# Side-chain swaps in a minibinder against an Abyssibacter Hpt domain

The starting design is a 94-residue minibinder that lays its β-strands against the helices of its target, an Hpt domain-containing protein from Abyssibacter.

Target sequence: MNQQPACDLVALQELLGDASVVQEICRLFLSSSSEARAGMEHHAQTGDDRAFAREAHKLKGICGNVQAIRLRGICEELELSSESLPSRWTRLQPALDRELTLVRGLIKSTVGN

Starting binder: MSELEKKFLEKLEEALKEPEEEEARELALEKVRKKFEENKYGNIKIAILNIQGTKESVNIIIIVRANGEVEVRREPLPPSEPRPAEIRVHVFLF

The two are predicted to dock like this:
């Protein structure tokens, strides 16, 4: 693992200047990322490549909201890879879940007050 | 134009309805519409420079939730000297 942080809430605070807005974005990240991750799992199991890609694209954008650069990159590869859905899911899911856990941990500490 | 896109544009228009903001409102509506088409999932940042001689800067923050709800906040920006005052628009899509 390199020295890049899992997400950058300091940059978000500087951009917006209001802690309550940052906290709201963090709460939305937690709920929206959970929904997108569940959707990706479902569509991987049913083999619905287009729906899977839509969920990966959504999670990619949500990651951008909190500057989760590594997680965003994993989502982008899951969305755009030419590899078959079962193959890319098997290959990338461990990294996705590891990074998602890191980002959610940081965000929960911010929302948990 | 999607229903969601119309909804957040209406909220942006409502947030910029002061008379001295008319030109900024029209410009912001056009820029946000174009940027939304280019980047539908993620942060959309638009800077709009002072058009009618206003001296204070403002931050417009629009949060779009997955259920279609749209929230808009209008907040002051720190002073931007020596640059002209500006209106910034941020759209967060979830």
């Amino acid at each position: 693992m390199n020295q890049q942080p899992a997400c950058d809430l300091v940059a978000l605070q500087e951009l917006l200047g209001d802690a309550s807005v940052v906290q709201e974005i963090c709460r939305l990240f937690l709920s929206s990322s959970s929904e997108a991750r569940a959707g990706m799992e479902h569509h991987a199991q049913t083999g619905d490549d287009r729906a899977f890609a839509r969920e990966a694209h959504k999670l990619k954008g949500i990651c951008g909201n909190v500057q989760a650069i590594r997680l965003r990159g994993i989502c982008e590869e899951l969305e755009l890879s030419s590899e078959s859905l079962p193959s890319r899911w098997t290959r990338l899911q461990p990294a996705l879940d590891r990074e998602l856990t890191l980002v959610r941990g940081l965000i929960k500490s911010t929302v948990g007050n | 134009m999607s229903e969601l896109e119309k909804k957040f544009l209406e909220k942006l228009e409502e947030a910029l309805k002061e008379p001295e903001e008319e030109e900024a409102r029209e410009l912001a509506l056009e820029k946000v519409r174009k940027k939304f088409e280019e980047n539908k999932y993620g942060n959309i940042k638009i800077a709009i420079l002072n058009i009618q001689g206003t001296k204070e800067s403002v931050n417009i923050i629009i949060i779009v939730r997955a259920n279609g709800e749209v929230e808009v906040r209008r907040e002051p920006l720190p002073p931007s000297e020596p640059r002209p005052a500006e209106i910034r628009v941020h759209v967060f899509l979830f």

The binder's fourth strand sets Phe92 and Phe94 on a largely hydrophobic surface around target Ile25, and the backbone of binder Leu93 hydrogen-bonds to target Asn65. The second and third strands meet the target at Asp18, Ser20, Val21 and Glu24.

All structures here are computed, and every binding outcome is a prediction from a modeled interface, not a measurement. Each step is compared with the reference, the best design up to that point.

## Step 1: p.Asn59Ala and p.Phe92Tyr

Binder Asn59, on the second strand, only grazes target Leu15 and Leu16, while binder Phe92 rests against target Leu12, Leu16, Ile25 and Asn65. With alanine and tyrosine in their places, predicted affinity decreases.

The variant cannot be placed reliably on the target. A hydroxyl may be costly to bury among aliphatic side chains, though losing the asparagine could also matter.

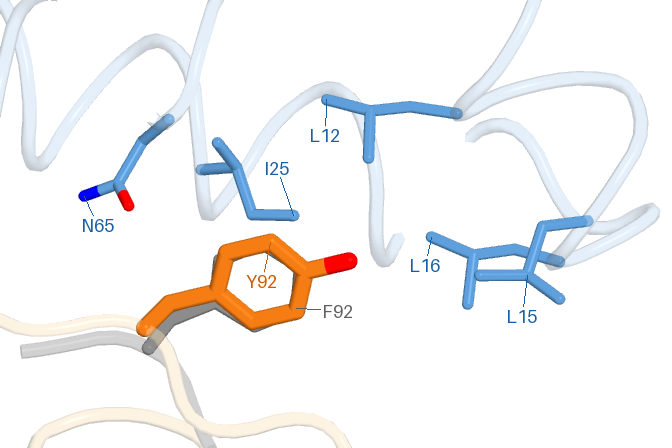
The p.Phe92Tyr swap, with the old side chain in gray, the new one in orange, and target Leu12, Leu15, Leu16, Ile25 and Asn65 in blue. In every panel, a dashed line is a polar contact in that particular model; a bond that most other predictions lack is treated as absent in the text.

## Step 2: p.Phe92Val and p.Phe94Tyr

Both fourth-strand phenylalanines change: Phe92 by the target's leucines, and Phe94, which contacts target Ile25, Leu28, Phe29, Ser32, Ile62 and Asn65. The variant scores far below the reference.

No dependable pose emerges. Valine plausibly leaves space unfilled, while tyrosine brings a polar group into a mostly nonpolar site.

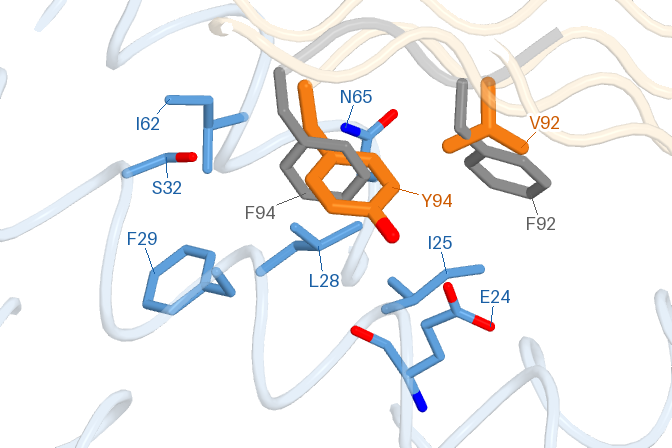
The p.Phe92Val and p.Phe94Tyr variant laid onto the reference pose, near target Ile25, Leu28, Phe29 and Ile62.

## Step 3: p.Glu71Asp and p.Phe94Met

Binder Glu71, on the third strand, has no lasting contact with the target and is shortened to aspartate. Methionine replaces the binder's Phe94 ring between target Ile25 and Ile62. Computed binding goes down.

The new contacts are uncertain. Methionine is the likelier cause, since a flexible chain offers less packing surface than a flat ring.

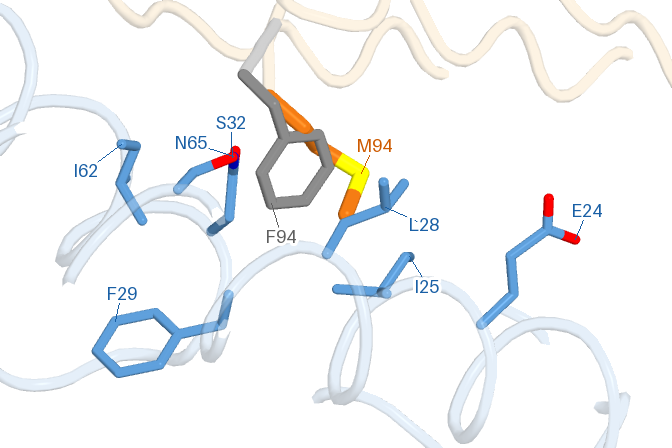
The p.Phe94Met swap overlaid on the reference pose, with target Ile25, Leu28, Phe29 and Ile62.

## Step 4: p.Glu71His and p.Phe94Met

The same methionine takes binder Phe94's hydrophobic site, and the noncontacting Glu71 now becomes histidine. This pair is predicted to be deleterious.

The pose is again unresolved. Similar results with two unlike residues at position 71 point toward the shared methionine, although it is never tested alone.

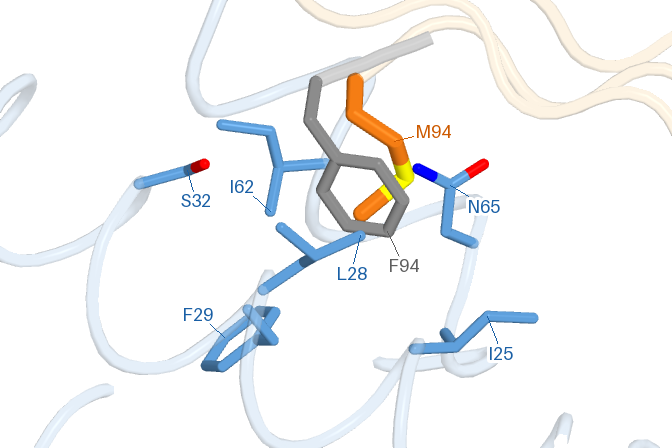
The p.Phe94Met swap laid onto the reference pose, among target Ile25, Leu28, Ser32 and Asn65.

## Step 5: p.Arg65Ile and p.Phe92Asn

Binder Arg65, on the second strand, forms a salt bridge with target Glu24, and binder Phe92 covers target Leu12 and Leu16. Swapped to isoleucine and asparagine, they give a design that scores below the reference.

Its position on the target is unclear. Isoleucine cannot pair with a charge and asparagine is a poor partner for leucines, so either swap could be responsible.

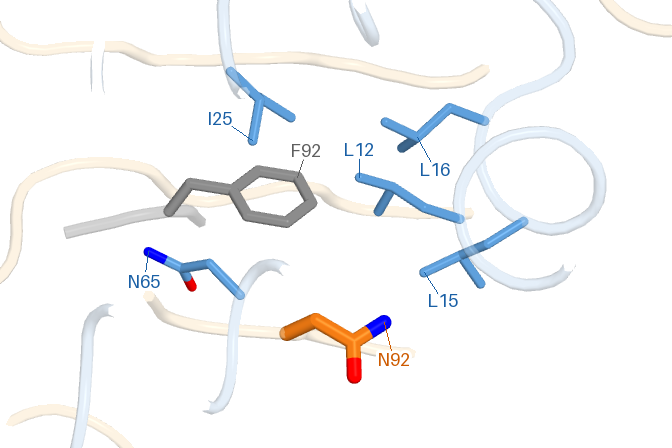
The p.Phe92Asn swap superimposed on the reference pose, beside target Leu12, Leu16 and Ile25.

## Step 6: p.Ala66Ile and p.His90Leu

Binder Ala66 sits in a loop without steady target contact, and binder His90, on the fourth strand, leans on target Leu15. Both become branched hydrophobic residues. Predicted affinity decreases sharply.

Leucine against leucine looks chemically reasonable, and without a trustworthy pose the contacts cannot explain the drop.

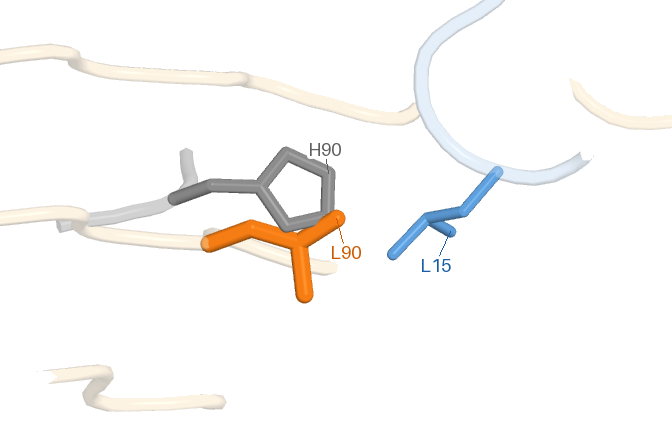
The p.His90Leu swap next to target Leu15.

## Step 7: p.His90Lys and p.Phe94Leu

Lysine replaces binder His90 beside target Leu15, and leucine replaces binder Phe94 against target Ile25, Phe29 and their neighbors. The result is that computed binding goes down.

No well-defined arrangement is found. Leucine may fill the ring's site incompletely, and a charge near target Leu15 may add to the cost.

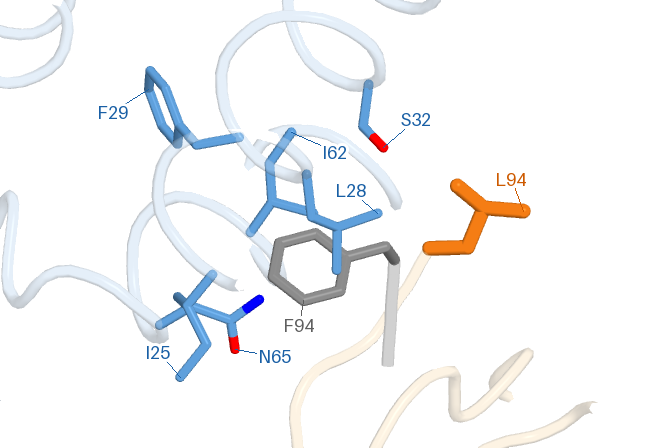
The p.Phe94Leu swap with target Ile25, Leu28, Phe29 and Ile62.

## Step 8: p.Glu75Arg and p.His90Asn

Binder Glu75, on the third strand, holds its negative charge close to that of target Asp18. It becomes arginine, while binder His90, on target Leu15, becomes asparagine. Predicted affinity increases greatly, and both swaps are carried into a new reference.

Arg75 lies against target Asp18 and forms a salt bridge with it, and Asn90 keeps the contact with target Leu15. Binder Asn39 also gains a hydrogen bond to target His57. Turning repulsion into attraction is the most natural explanation, but the share of each swap is unknown.

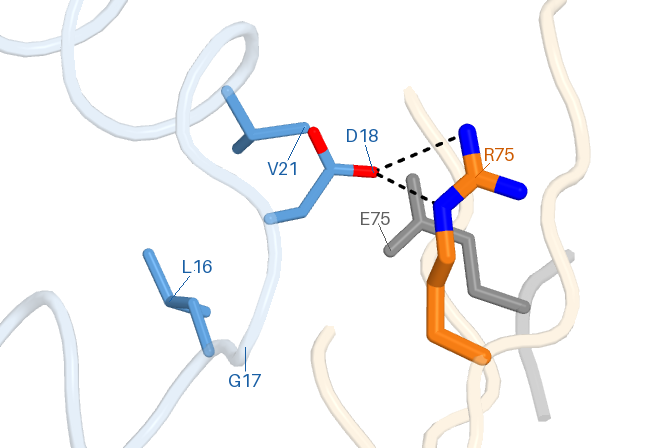
The p.Glu75Arg swap near target Leu16, Gly17, Asp18 and Val21.

## Step 9: p.Lys45His and p.Phe94Trp

In the new reference, binder Lys45 on the first strand makes a salt bridge with target Glu35, and binder Phe94 touches target Ile25, Leu28, Ile62 and Asn65. The histidine and tryptophan variant scores far below it.

The binder shifts. His45 contacts target Leu28 in place of the salt bridge, and Trp94 loses that leucine while keeping its other partners. Both the missing charge and an oversized ring may contribute.

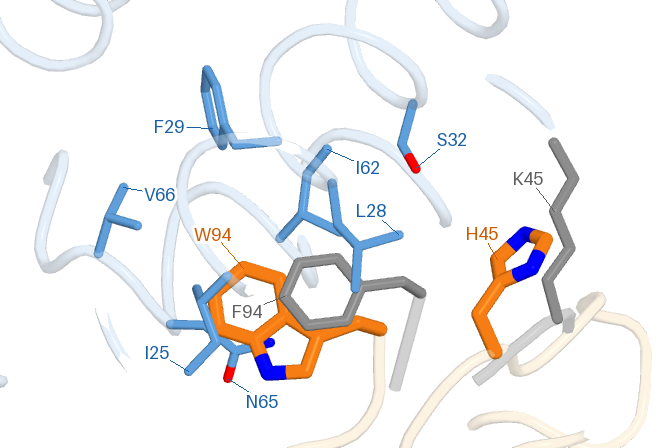
The p.Lys45His and p.Phe94Trp swaps with target Ile25, Leu28, Ser32, Ile62 and Asn65.

## Step 10: p.Asn39Asp and p.Asn59Arg

Binder Asn39, on the second helix, hydrogen-bonds to target His57, and binder Asn59 now bonds to the backbone of target Leu16. Swapping them for aspartate and arginine is predicted to be strongly deleterious.

Asp39 hardly reaches target His57, whereas Arg59 bonds to the backbones of target Leu15 and Leu16. Elsewhere, binder Asn43 loses its backbone hydrogen bond to target Lys58, and binder Lys45 its salt bridge. Those losses seem to outweigh the local gain.

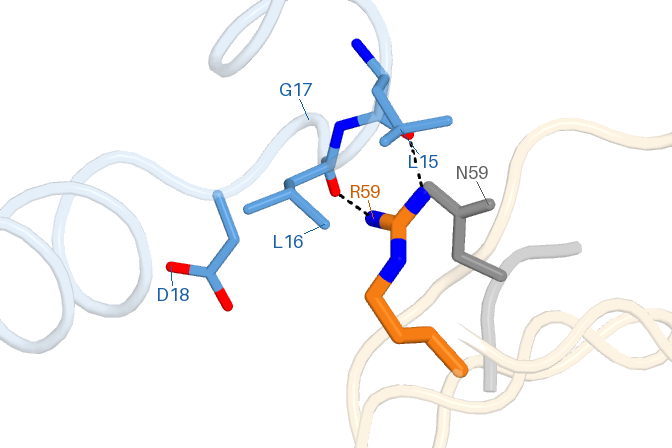
The p.Asn59Arg swap alongside target Leu15, Leu16, Gly17 and Asp18.

## Step 11: p.Phe92Ile and p.Leu93Ile

Isoleucine replaces both binder Phe92, which touches target Leu12, Leu16 and Asn65, and binder Leu93, whose backbone bonds to that asparagine. Computed binding goes down steeply.

Ile93 keeps the backbone bond. Ile92 contacts target Ile25 and Asn65 but neither leucine, suggesting that it lacks the ring's reach. Binder Asn39 and Asn43 also lose their hydrogen bonds to the target.

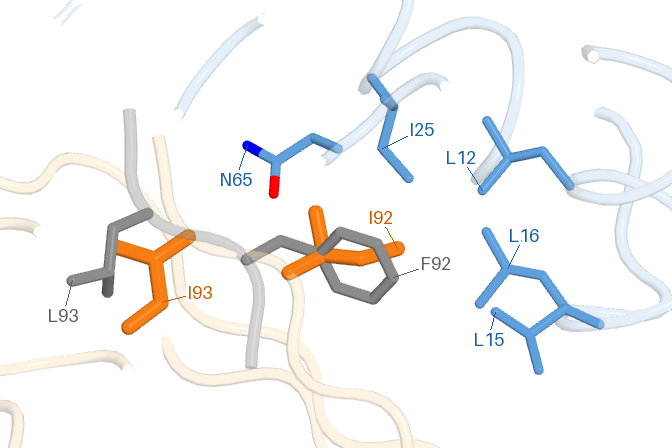
The p.Phe92Ile and p.Leu93Ile swaps facing target Leu12, Leu16, Ile25 and Asn65.

## Step 12: p.Asn39Gln and p.Ile61Tyr

Binder Asn39, the partner of target His57, lengthens to glutamine. Binder Ile61, resting on target Val21 from the second strand, becomes tyrosine. Predicted affinity decreases by a wide margin.

Gln39 bonds to target Asn65 instead. Tyr61 touches target Asp18 and Val21 and bonds to the backbone of target Leu16, but the binder's Asn43 backbone bond and Lys45 salt bridge disappear. Accommodating the larger side chains may come at the expense of those contacts.

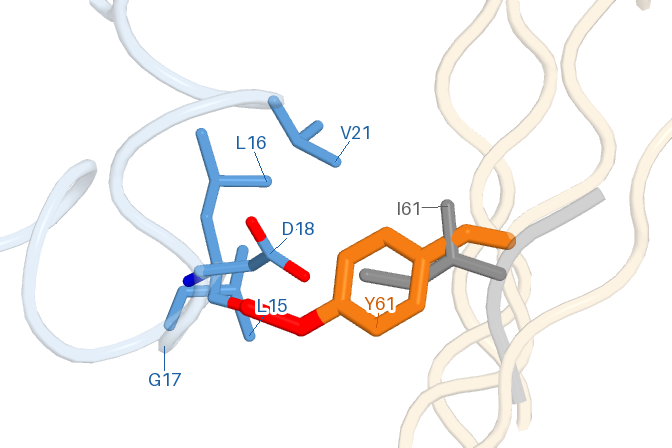
The p.Ile61Tyr swap beside target Leu16, Asp18 and Val21.

## Step 13: p.Pro78Ser and p.Leu93Tyr

Binder Pro78 lies in a loop against target Glu14 and Gly17, and binder Leu93 holds target Asn65 through its backbone. With serine and tyrosine there, the design scores far below the reference.

Ser78 makes no stable contact, while Tyr93 retains the backbone bond. The binder moves, losing hydrogen bonds to target His57 and Lys58. A looser loop or the added bulk could underlie the shift.

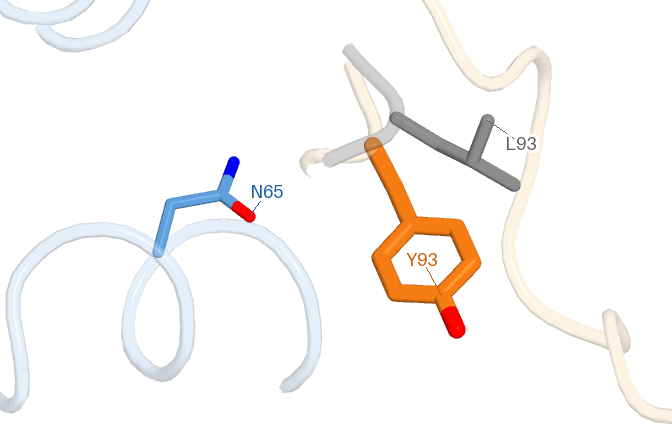
The p.Leu93Tyr swap next to target Asn65.

## Step 14: p.Ile46Pro and p.Phe94Leu

Binder Ile46, on the first strand, touches target Leu28, as does binder Phe94 from its hydrophobic site. Proline and leucine at these positions are predicted to be deleterious.

In an altered pose, Pro46 has no steady partner, and Leu94 meets target Glu24, Ile25 and Leu28 but no longer Ile62 or Asn65. Proline, lacking a backbone NH, may distort the strand, and leucine again appears too small to span the site.

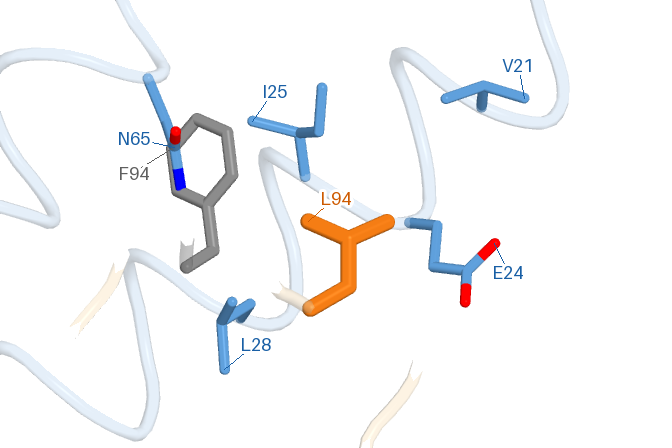
The p.Phe94Leu swap, with the old binder laid onto the new pose, near target Glu24, Ile25 and Leu28.

## Step 15: p.Asn43Tyr and p.Ile46Gly

Binder Asn43, a loop residue bonded through its backbone to target Lys58, becomes tyrosine. Binder Ile46, on target Leu28, becomes glycine. Computed binding goes up substantially, and this variant becomes the reference.

Tyr43 keeps the backbone bond, lies against target Glu35, Ala36 and Lys58, and hydrogen-bonds to target Glu55 and the Ala36 backbone. Gly46 only brushes target Leu28. Binder Lys45 gains packing against target Ser32 and Glu35, binder Asn39 switches to target Lys58, and binder Arg65 loses its salt bridge. Tyrosine's ring and hydroxyl plausibly suit this partly polar patch, though glycine may also help the strand settle.

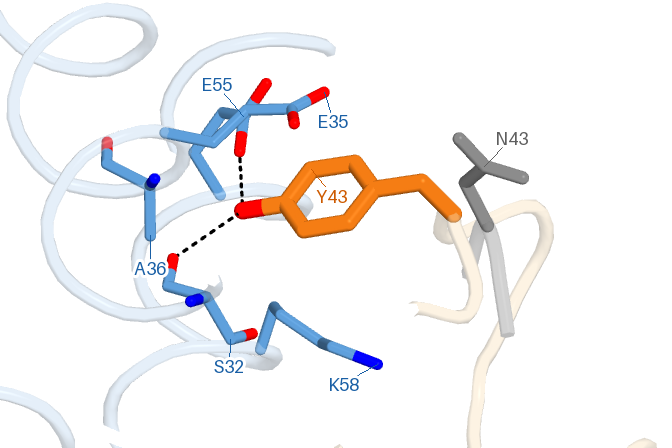
The p.Asn43Tyr swap among target Ser32, Glu35, Ala36, Glu55 and Lys58.

## Step 16: p.Asn39Asp and p.Tyr43His

Aspartate replaces binder Asn39, now bonded to target Lys58, and histidine replaces binder Tyr43 between target Ala36 and Glu55. The pair scores far below the reference.

The pose changes: Asp39 loses steady contact, and His43 scarcely meets target Lys58. Histidine is probably too short to reproduce tyrosine's bonds, but the aspartate also accompanies the large decrease in step 10 and may share the blame.

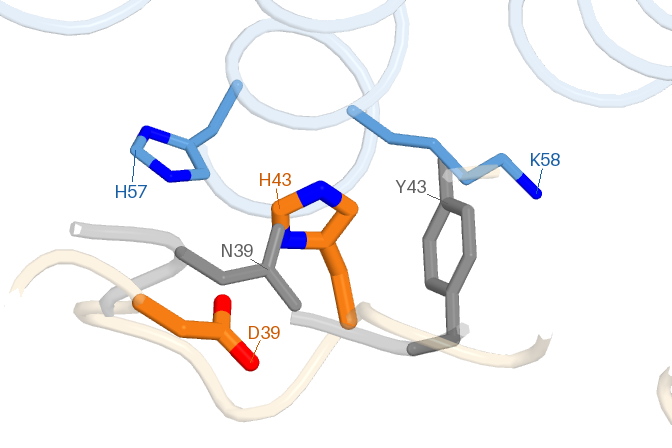
The p.Asn39Asp and p.Tyr43His swaps, with the old binder laid onto the new pose, near target His57 and Lys58.

## The resulting design

The best design overall comes from step 15. It carries p.Asn43Tyr, p.Ile46Gly, p.Glu75Arg and p.His90Asn, has a confidently modeled interface, and scores far above the start in predicted binding.

Final binder: MSELEKKFLEKLEEALKEPEEEEARELALEKVRKKFEENKYGYIKGAILNIQGTKESVNIIIIVRANGEVEVRRRPLPPSEPRPAEIRVNVFLF

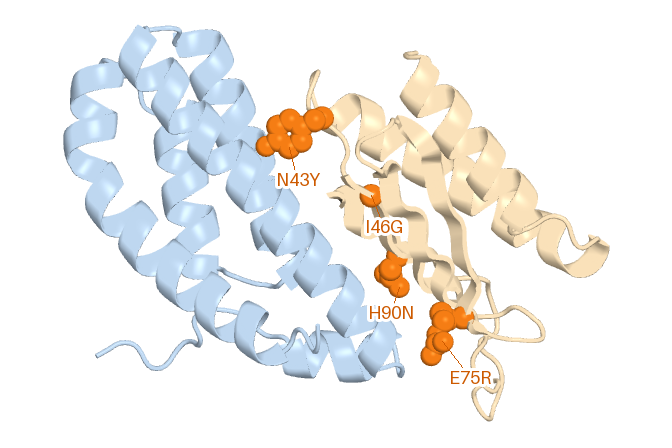
The whole final complex, with the target in pale blue, the binder in pale orange, and side chains that differ from the start as orange spheres.

## What this target wants from a binder

The predictions favor phenylalanine at binder positions 92 and 94. In the final design, the first covers target Leu12 and Leu15, and the second sits among target Ile25, Leu28, Phe29 and Ile62. Binder Ile48 and Ile63 extend this hydrophobic center, and the backbone at position 93 holds target Asn65.

Around that center, the predictions favor positive side chains facing the target's acids: binder Arg75, Arg73 and Lys45 pair with target Asp18, Glu24 and Glu35, respectively. They also favor tyrosine at binder position 43, bridging target Ala36 and Glu55, and asparagine at 39, near target Lys58. Glycine at 46 and asparagine at 90 are at least compatible with this interface.

Because the swaps come in pairs, advice on any single position is an inference. The predictions argue against smaller, larger or more polar replacements for the two phenylalanines, an acid facing target Asp18, proline at binder position 46, and bulky residues at 59 or 61 that gain local contacts while those to target Glu35 and Lys58 are lost.